Side-chain replacements in a minibinder against a Pantoea TolA domain protein

The starting design is a 63-residue minibinder whose four-stranded sheet lies against a target helix, with its last strand paired to a target strand. The target is a cell envelope integrity TolA C-terminal domain-containing protein from Pantoea, possibly represented here by a single domain.

Target sequence: MKKTLTFICLILLAGCQTHTKQTPGKALSFPTALEIKNQCESETPQQVGSRELHVWMCQSVTAIESRFFDADKYQGKTCDIVITQPLGMQPTNVNAEGGDPALCTVALEATEQAINSGTFPMRPATLKDKFILHFAPEGG

Starting binder: MIKDFFDLPADELEKLEGEEQEFEYKNYSYKAKPIKNEDGEPVLRVDYYTKDKGKITFYLLPN

This is the structural model for those sequences.
């Protein structure tokens, strides 16, 4: 009767799973698109009609403001950002079209970072594809 | 409170130029007002206020 010895190779995968949460004094993370959507939906009343647009405004402001620092430096300044956003897409055109040059630089950066990170919301079908954001920092 | 300005077409918003709707929620509020742009076309101005971060104004084109 038989003798069979079979050696099976041991493959050890060492998963390096280290999480070290250091909380320095600065905000190093931005809210995700899902976090912003959930927050804005929970805070928007269940009113009939334009609820999708109300949520979109909350989402767009939240995404941009999370990336807009040092508002106090721009007290009394304004900037107009013109945005073109096709349905089902992120914005395809973002331009500063008037205001304080320094504020417009940071407002453009905040807006573009929200877009590039995927946190700027998809627009509702009821909103036309071109609109303006007017920045006028309060306290600044 | 009548119809939400966001649901109204351009010809209805034009009749309401200068009227204001306010919306207040837990952490933010906003005011919506039909105005006219430089070309005389109706536009919906929305001043969006957050609790700690100030104001962003939207200028939205009506349907």
């Amino acid at each position: 009767m038989k003798k069979t010895l079979t050696f099976i190779c041991l493959i050890l995968l060492a998963g390096c799973q280290t999480h070290t949460k250091q909380t320095p004094g600065k905000a190093l993370s931005f809210p995700t698109a899902l976090e912003i959507k959930n927050q804005c939906e929970s805070e928007t009343p269940q009113q009939v009609g334009s609820r999708e647009l109300h949520v979109w405004m909350c989402q767009s402001v939240t995404a941009i403001e999370s990336r807009f620092f040092d508002a106090d430096k721009y007290q009394g300044k304004t900037c107009d950002i013109v945005i073109t956003q096709p349905l089902g897409m992120q914005p395809t055109n973002v331009n500063a079209e008037g205001g304080d040059p320094a504020l417009c630089t940071v407002a453009l950066e905040a807006t573009e970072q929200a877009i590039n990170s995927g946190t700027f919301p998809m627009r509702p079908a009821t909103l036309k594809d071109k609109f303006i954001l007017h920045f006028a920092p309060e306290g600044g | 409170m009548i119809k939400d300005f966001f649901d109204l077409p351009a010809d209805e918003l034009e009749k309401l130029e200068g009227e204001e709707q306010e919306f207040e929620y837990k952490n933010y509020s906003y005011k919506a007002k039909p105005i006219k742009n430089e070309d005389g076309e109706p536009v919906l101005r929305v001043d969006y206020y957050t609790k700690d971060k100030g104001k962003i104004t939207f200028y939205l084109l009506p349907n």

Every structure and binding effect described here is computed, not measured. Binder F6, Y30, V46 and Y48 gather around M57 of the target helix, while binder T57 and Y59 form backbone hydrogen bonds with target H134 and I132. Each variant is compared with the baseline, the best design up to that point, and all replacements are in the binder.

The first variant combines D4→R with L60→V. D4 hydrogen-bonds to target H54, and L60 rests against target L127 and F131. With these replacements, the predicted hold on the target loosens. Neither new side chain can be placed reliably, so the contacts offer no explanation.

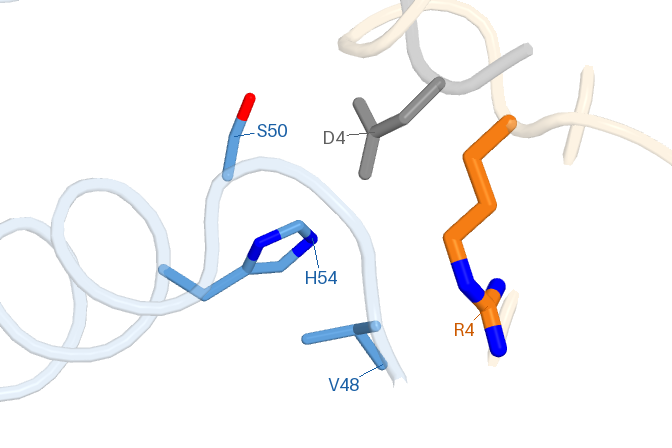
D4→R near target V48, S50 and H54, with the old side chain gray, the new one orange and target residues blue. Dashes in these pictures mark polar contacts in a single prediction; the discussion ignores those that don't recur across predictions.

F6→L and I56→T alter residues that touch target L53, H54 and M57, and target V61, L133 and F135, respectively. For this variant, the modelled interface binds about as well as the baseline. L6 keeps target L53 and H54, and T56 keeps V61, suggesting some tolerance for trimming. The starting design stays.

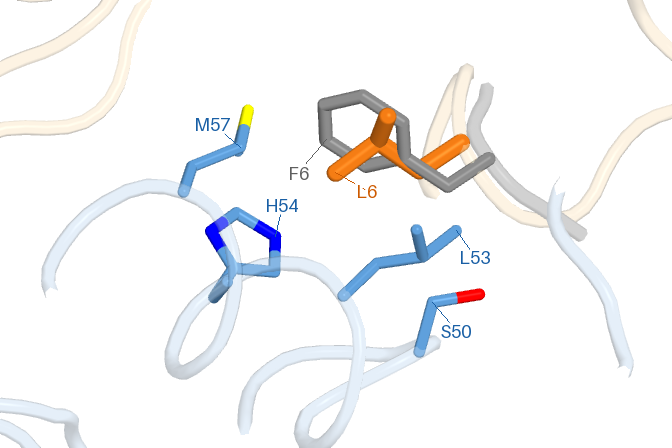
F6→L beside target S50, L53, H54 and M57.

F58→Q replaces a ring lying among target W56, M57, V61 and L133. The variant shows reduced predicted binding. Glutamine hydrogen-bonds to target S60 but keeps only L133 of the former partners, probably a poor exchange in such nonpolar surroundings.

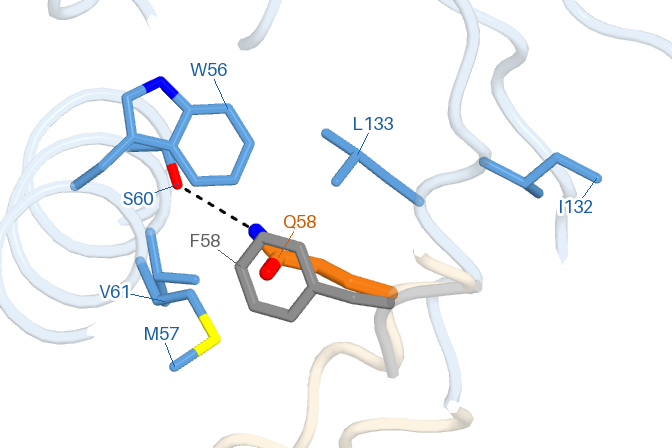
F58→Q among target W56, M57, S60, V61 and L133.

L61→Q changes a loop residue that leans on target K128. Predicted affinity improves, and this variant becomes the baseline. Q61 keeps that contact and adds a backbone hydrogen bond to K128, while binder L60 reaches target W56. Since the bond uses no side-chain atoms, glutamine may help indirectly, perhaps by suiting a polar edge better than leucine.

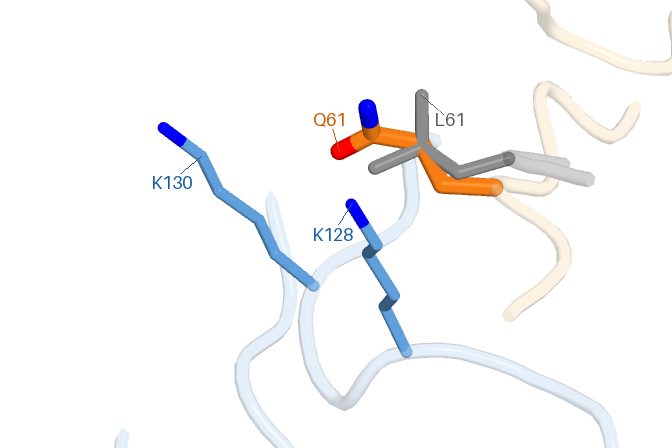
L61→Q beside target K128 and K130.

F58→Y is paired with L60→T. In the baseline, F58 touches target W56, M57, S60, V61 and L133, and L60 touches target W56, L127 and F131. With both replaced, the computed hold loosens greatly. Y58 retains most ring contacts and hydrogen-bonds to S60, whereas T60 keeps only L127, and binder Q61 loses its backbone bond. Poorer packing at position 60 is plausible, though the added hydroxyl at 58 could also cost.

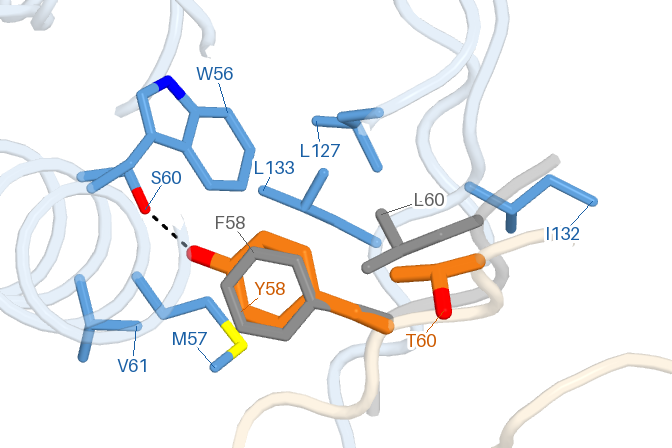
F58→Y and L60→T with target W56, M57, S60, V61, L127 and L133.

K55→Q and L60→Q replace a lysine salt-bridged to target E138 and the leucine against target W56, L127 and F131. The interface is predicted to bind far worse. Q55 merely grazes the target, and Q60 retains only L127. Lost charge pairing and lost nonpolar contact may both contribute.

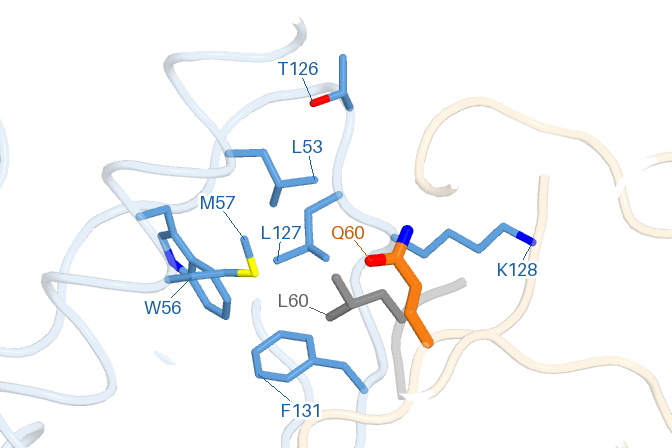
L60→Q near target W56, L127 and F131.

F58→I changes the ring between target helix and strand, while P62→Q changes a loop residue that skims target T126, L127 and K128. This variant shows weaker computed binding. I58 keeps target M57, V61 and L133 but loses W56 and S60, and Q62 remains peripheral. Either isoleucine's shape or the loss of proline's rigidity could be responsible.

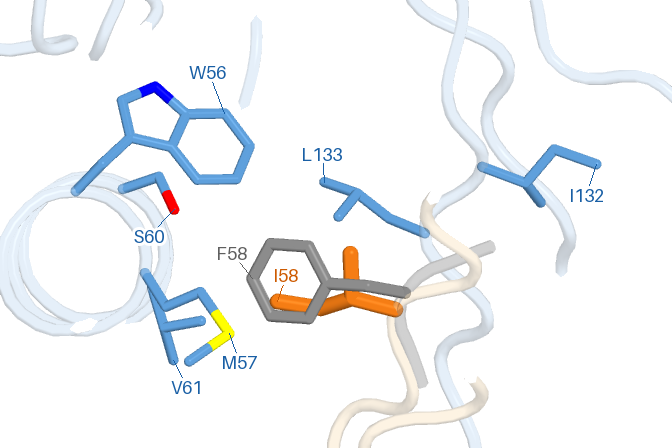
F58→I among target W56, M57, S60, V61 and L133.

L60→I, made alone, puts an isomer in place of the leucine touching target W56, L127 and F131. Predicted affinity falls sharply. I60 reaches only L127. Because size and nonpolar character are conserved, shape is the likely cause: branching close to the backbone seems to leave the target's aromatic rings uncovered.

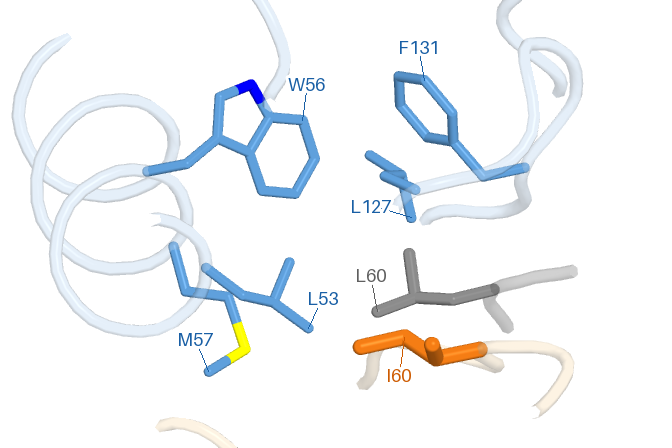
L60→I near target L53, W56, M57, L127 and F131.

Y48→W enlarges a third-strand residue lying on target M57, C58 and V61, and P62→F replaces the lightly engaged proline. With this pair, the modelled hold tightens, and both enter the baseline. W48 adds target H54, while F62 settles against target L53, T126 and L127. Broader nonpolar coverage probably helps, although neither replacement is isolated.

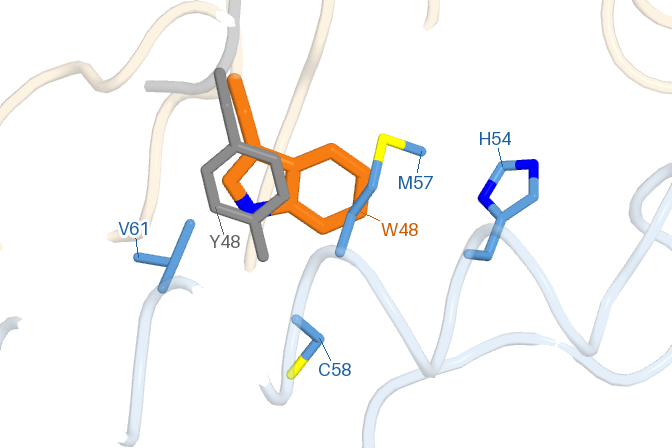
Y48→W against target H54, M57, C58 and V61.

F58→R puts a charge where the ring meets target W56, M57, S60, V61 and L133. For this variant, the interface is expected to bind much worse. Arginine hydrogen-bonds to S60 and the M57 backbone but gives up W56 and V61. Those bonds probably cannot repay the cost of removing a charge from water.

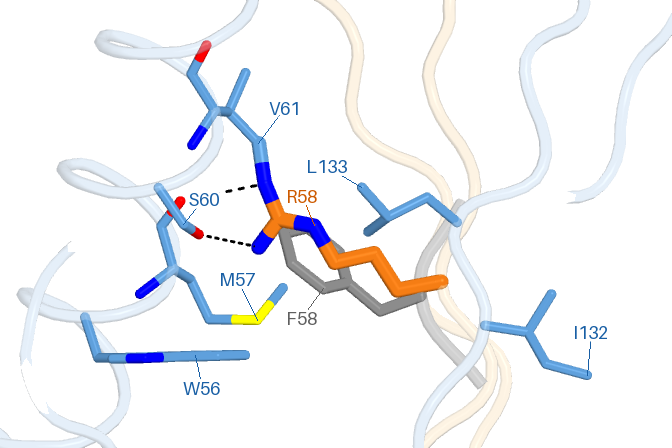
F58→R among target W56, M57, S60, V61 and L133.

F58→Q is now made on the current baseline, where the ring has those same partners. The variant shows greatly reduced predicted binding. Q58 touches target M57, V61 and L133 and hydrogen-bonds to S60. With so much contact preserved, burial of a polar amide is the likelier problem.

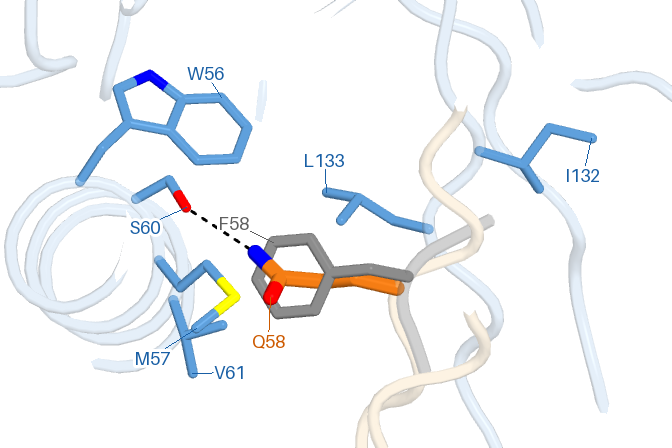
F58→Q with target W56, M57, S60, V61, I132 and L133.

T50→E and K55→A alter strand residues that only brush the target, the former at V61 and the latter now at A136 and E138. Computed affinity worsens. E50 lies close to target E65, suggesting repulsion between like charges. A55 makes only faint contacts, and removing lysine near this acidic surface may add to the loss.

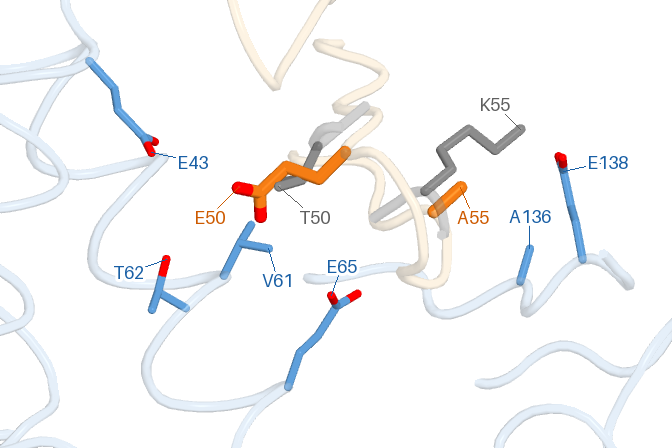
T50→E and K55→A near target V61, E65, A136 and E138.

Y30→E replaces a second-strand ring resting on target H54, and Q61→L restores leucine beside target K128. With these changes, the predicted hold loosens. E30 hydrogen-bonds to H54, and L61 keeps the backbone bond to K128, so that bond does not require glutamine. The result agrees with the earlier preference for Q61, though losing the ring may also matter.

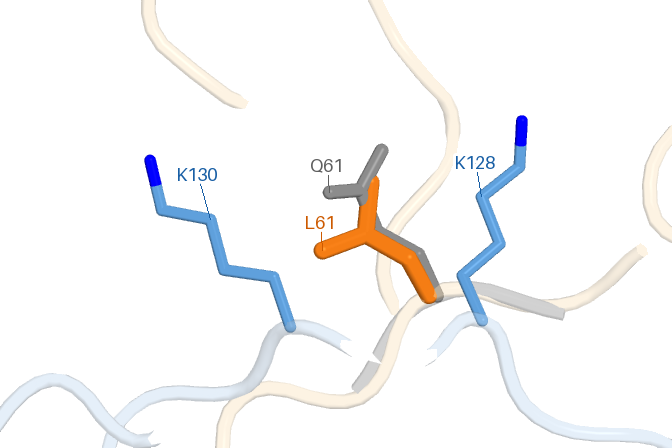
Q61→L beside target K128 and K130.

Y59→F removes the hydroxyl from a residue touching target I132 and H134. The modelled interface binds much as before, and the baseline stands. Both contacts and the backbone bond to I132 persist, so the hydroxyl appears dispensable.

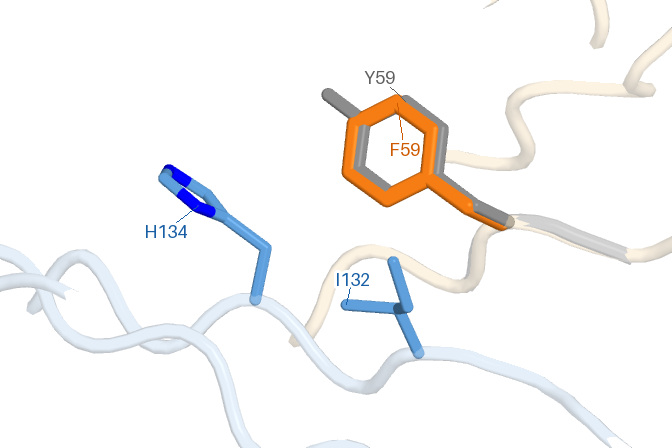
Y59→F against target I132 and H134.

F5→L changes a loop residue without a stable target partner, and F62→M changes the ring on target L53, T126 and L127. The variant shows essentially unchanged predicted binding and is not carried forward. L5 remains unengaged, while M62 keeps L53 and L127, suggesting that a flexible nonpolar chain can serve here.

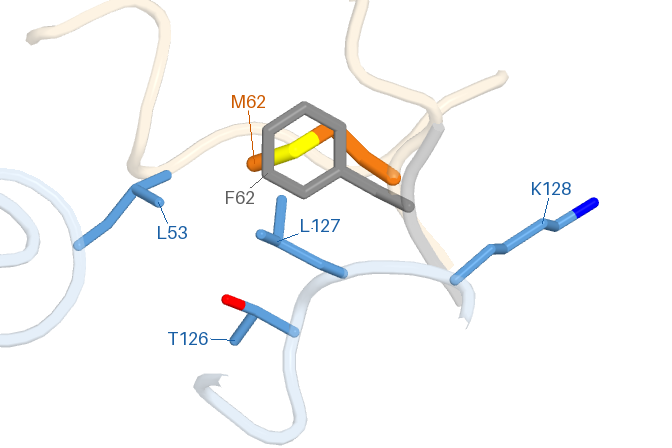
F62→M near target L53, T126, L127 and K128.

E22→I affects a first-strand residue with no lasting target contact, and Y25→R a loop residue touching target P45, V48 and H54. Predicted affinity improves, and both join the baseline. R25 keeps P45 and hydrogen-bonds to the backbone of target E43, a residue that binder Y28 now also engages. Arginine plausibly suits this acidic neighbourhood, although I22, still unengaged, could contribute indirectly.

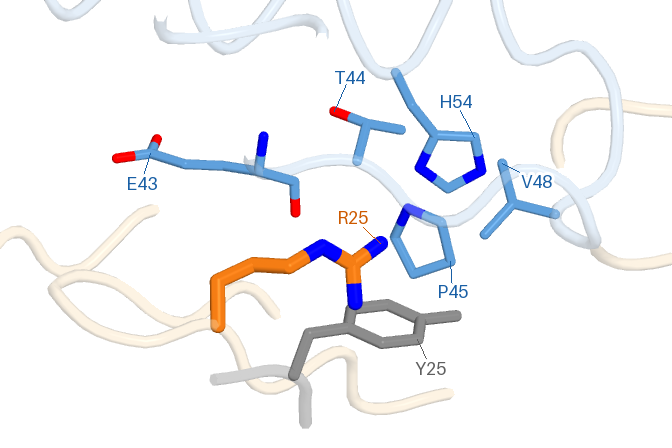
Y25→R near target E43, P45, V48 and H54.

F58→L shrinks the side chain lying among target W56, M57, S60, V61 and L133. The interface is predicted to bind about the same, so F58 stays. L58 keeps only V61 and L133, but binder L60 picks up target M57, which may compensate. An aromatic ring thus seems unnecessary here.

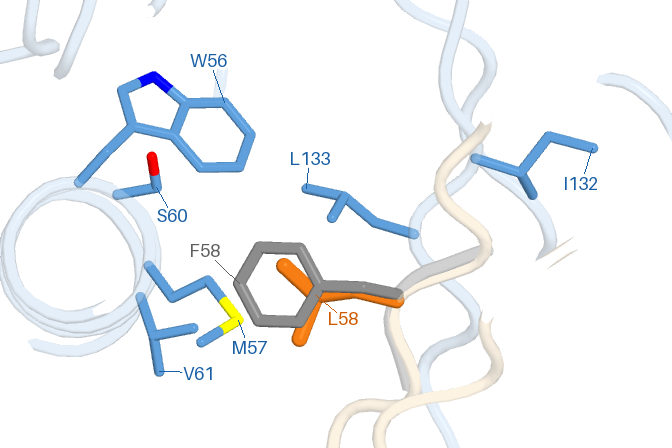
F58→L among target W56, M57, S60, V61 and L133.

I2→L changes a residue grazing target Q47, and F6→G removes the ring on target L53, H54 and M57. With these replacements, the computed hold loosens. L2 finds no stable partner, and G6 scarcely reaches target S50 and L53. Lost packing and a more flexible loop are likely causes, though the two changes are not separated.

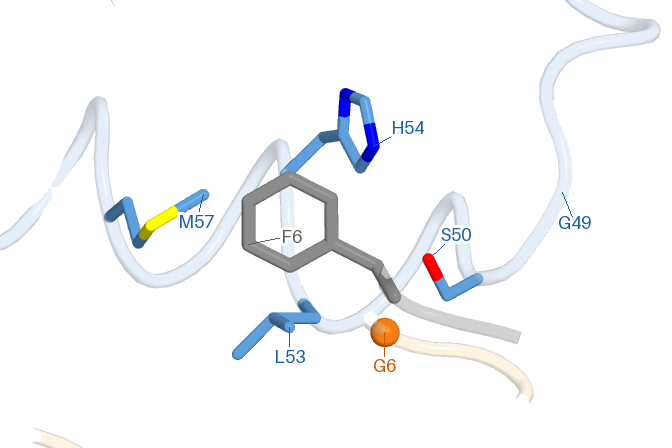
F6→G near target S50, L53, H54 and M57.

The best design carries E22→I, Y25→R, Y48→W, L61→Q and P62→F. It is predicted to bind far better than the starting design, and its interface is modelled with confidence.

Final binder: MIKDFFDLPADELEKLEGEEQIFERKNYSYKAKPIKNEDGEPVLRVDWYTKDKGKITFYLQFN

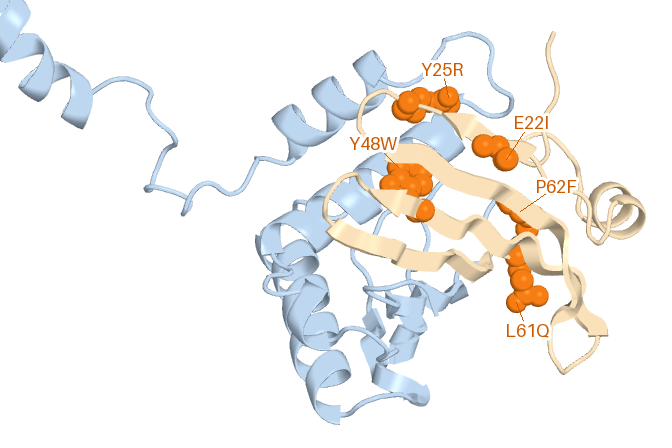
The whole final complex, with the target pale blue, the binder pale orange and side chains that differ from the start as orange spheres.

The predictions favor a binder that pairs its backbone at positions 55, 57 and 59 with the target strand and presents nonpolar side chains at 58 and 60. Position 58 accepts phenylalanine or leucine, whereas glutamine and arginine fare poorly despite bonding to target S60. Position 60 favors leucine, which spans target W56, L127 and F131; even isoleucine is very costly.

Around this core, the predictions favor glutamine at 61 and accept tyrosine or phenylalanine at 59. Paired replacements point, less certainly, to tryptophan at 48, phenylalanine or methionine at 62, a sizeable nonpolar residue at 6 and arginine at 25 near target E43. With the same caution, they argue against glycine at 6, glutamate at 30 and a negative charge at 50 beside target E65.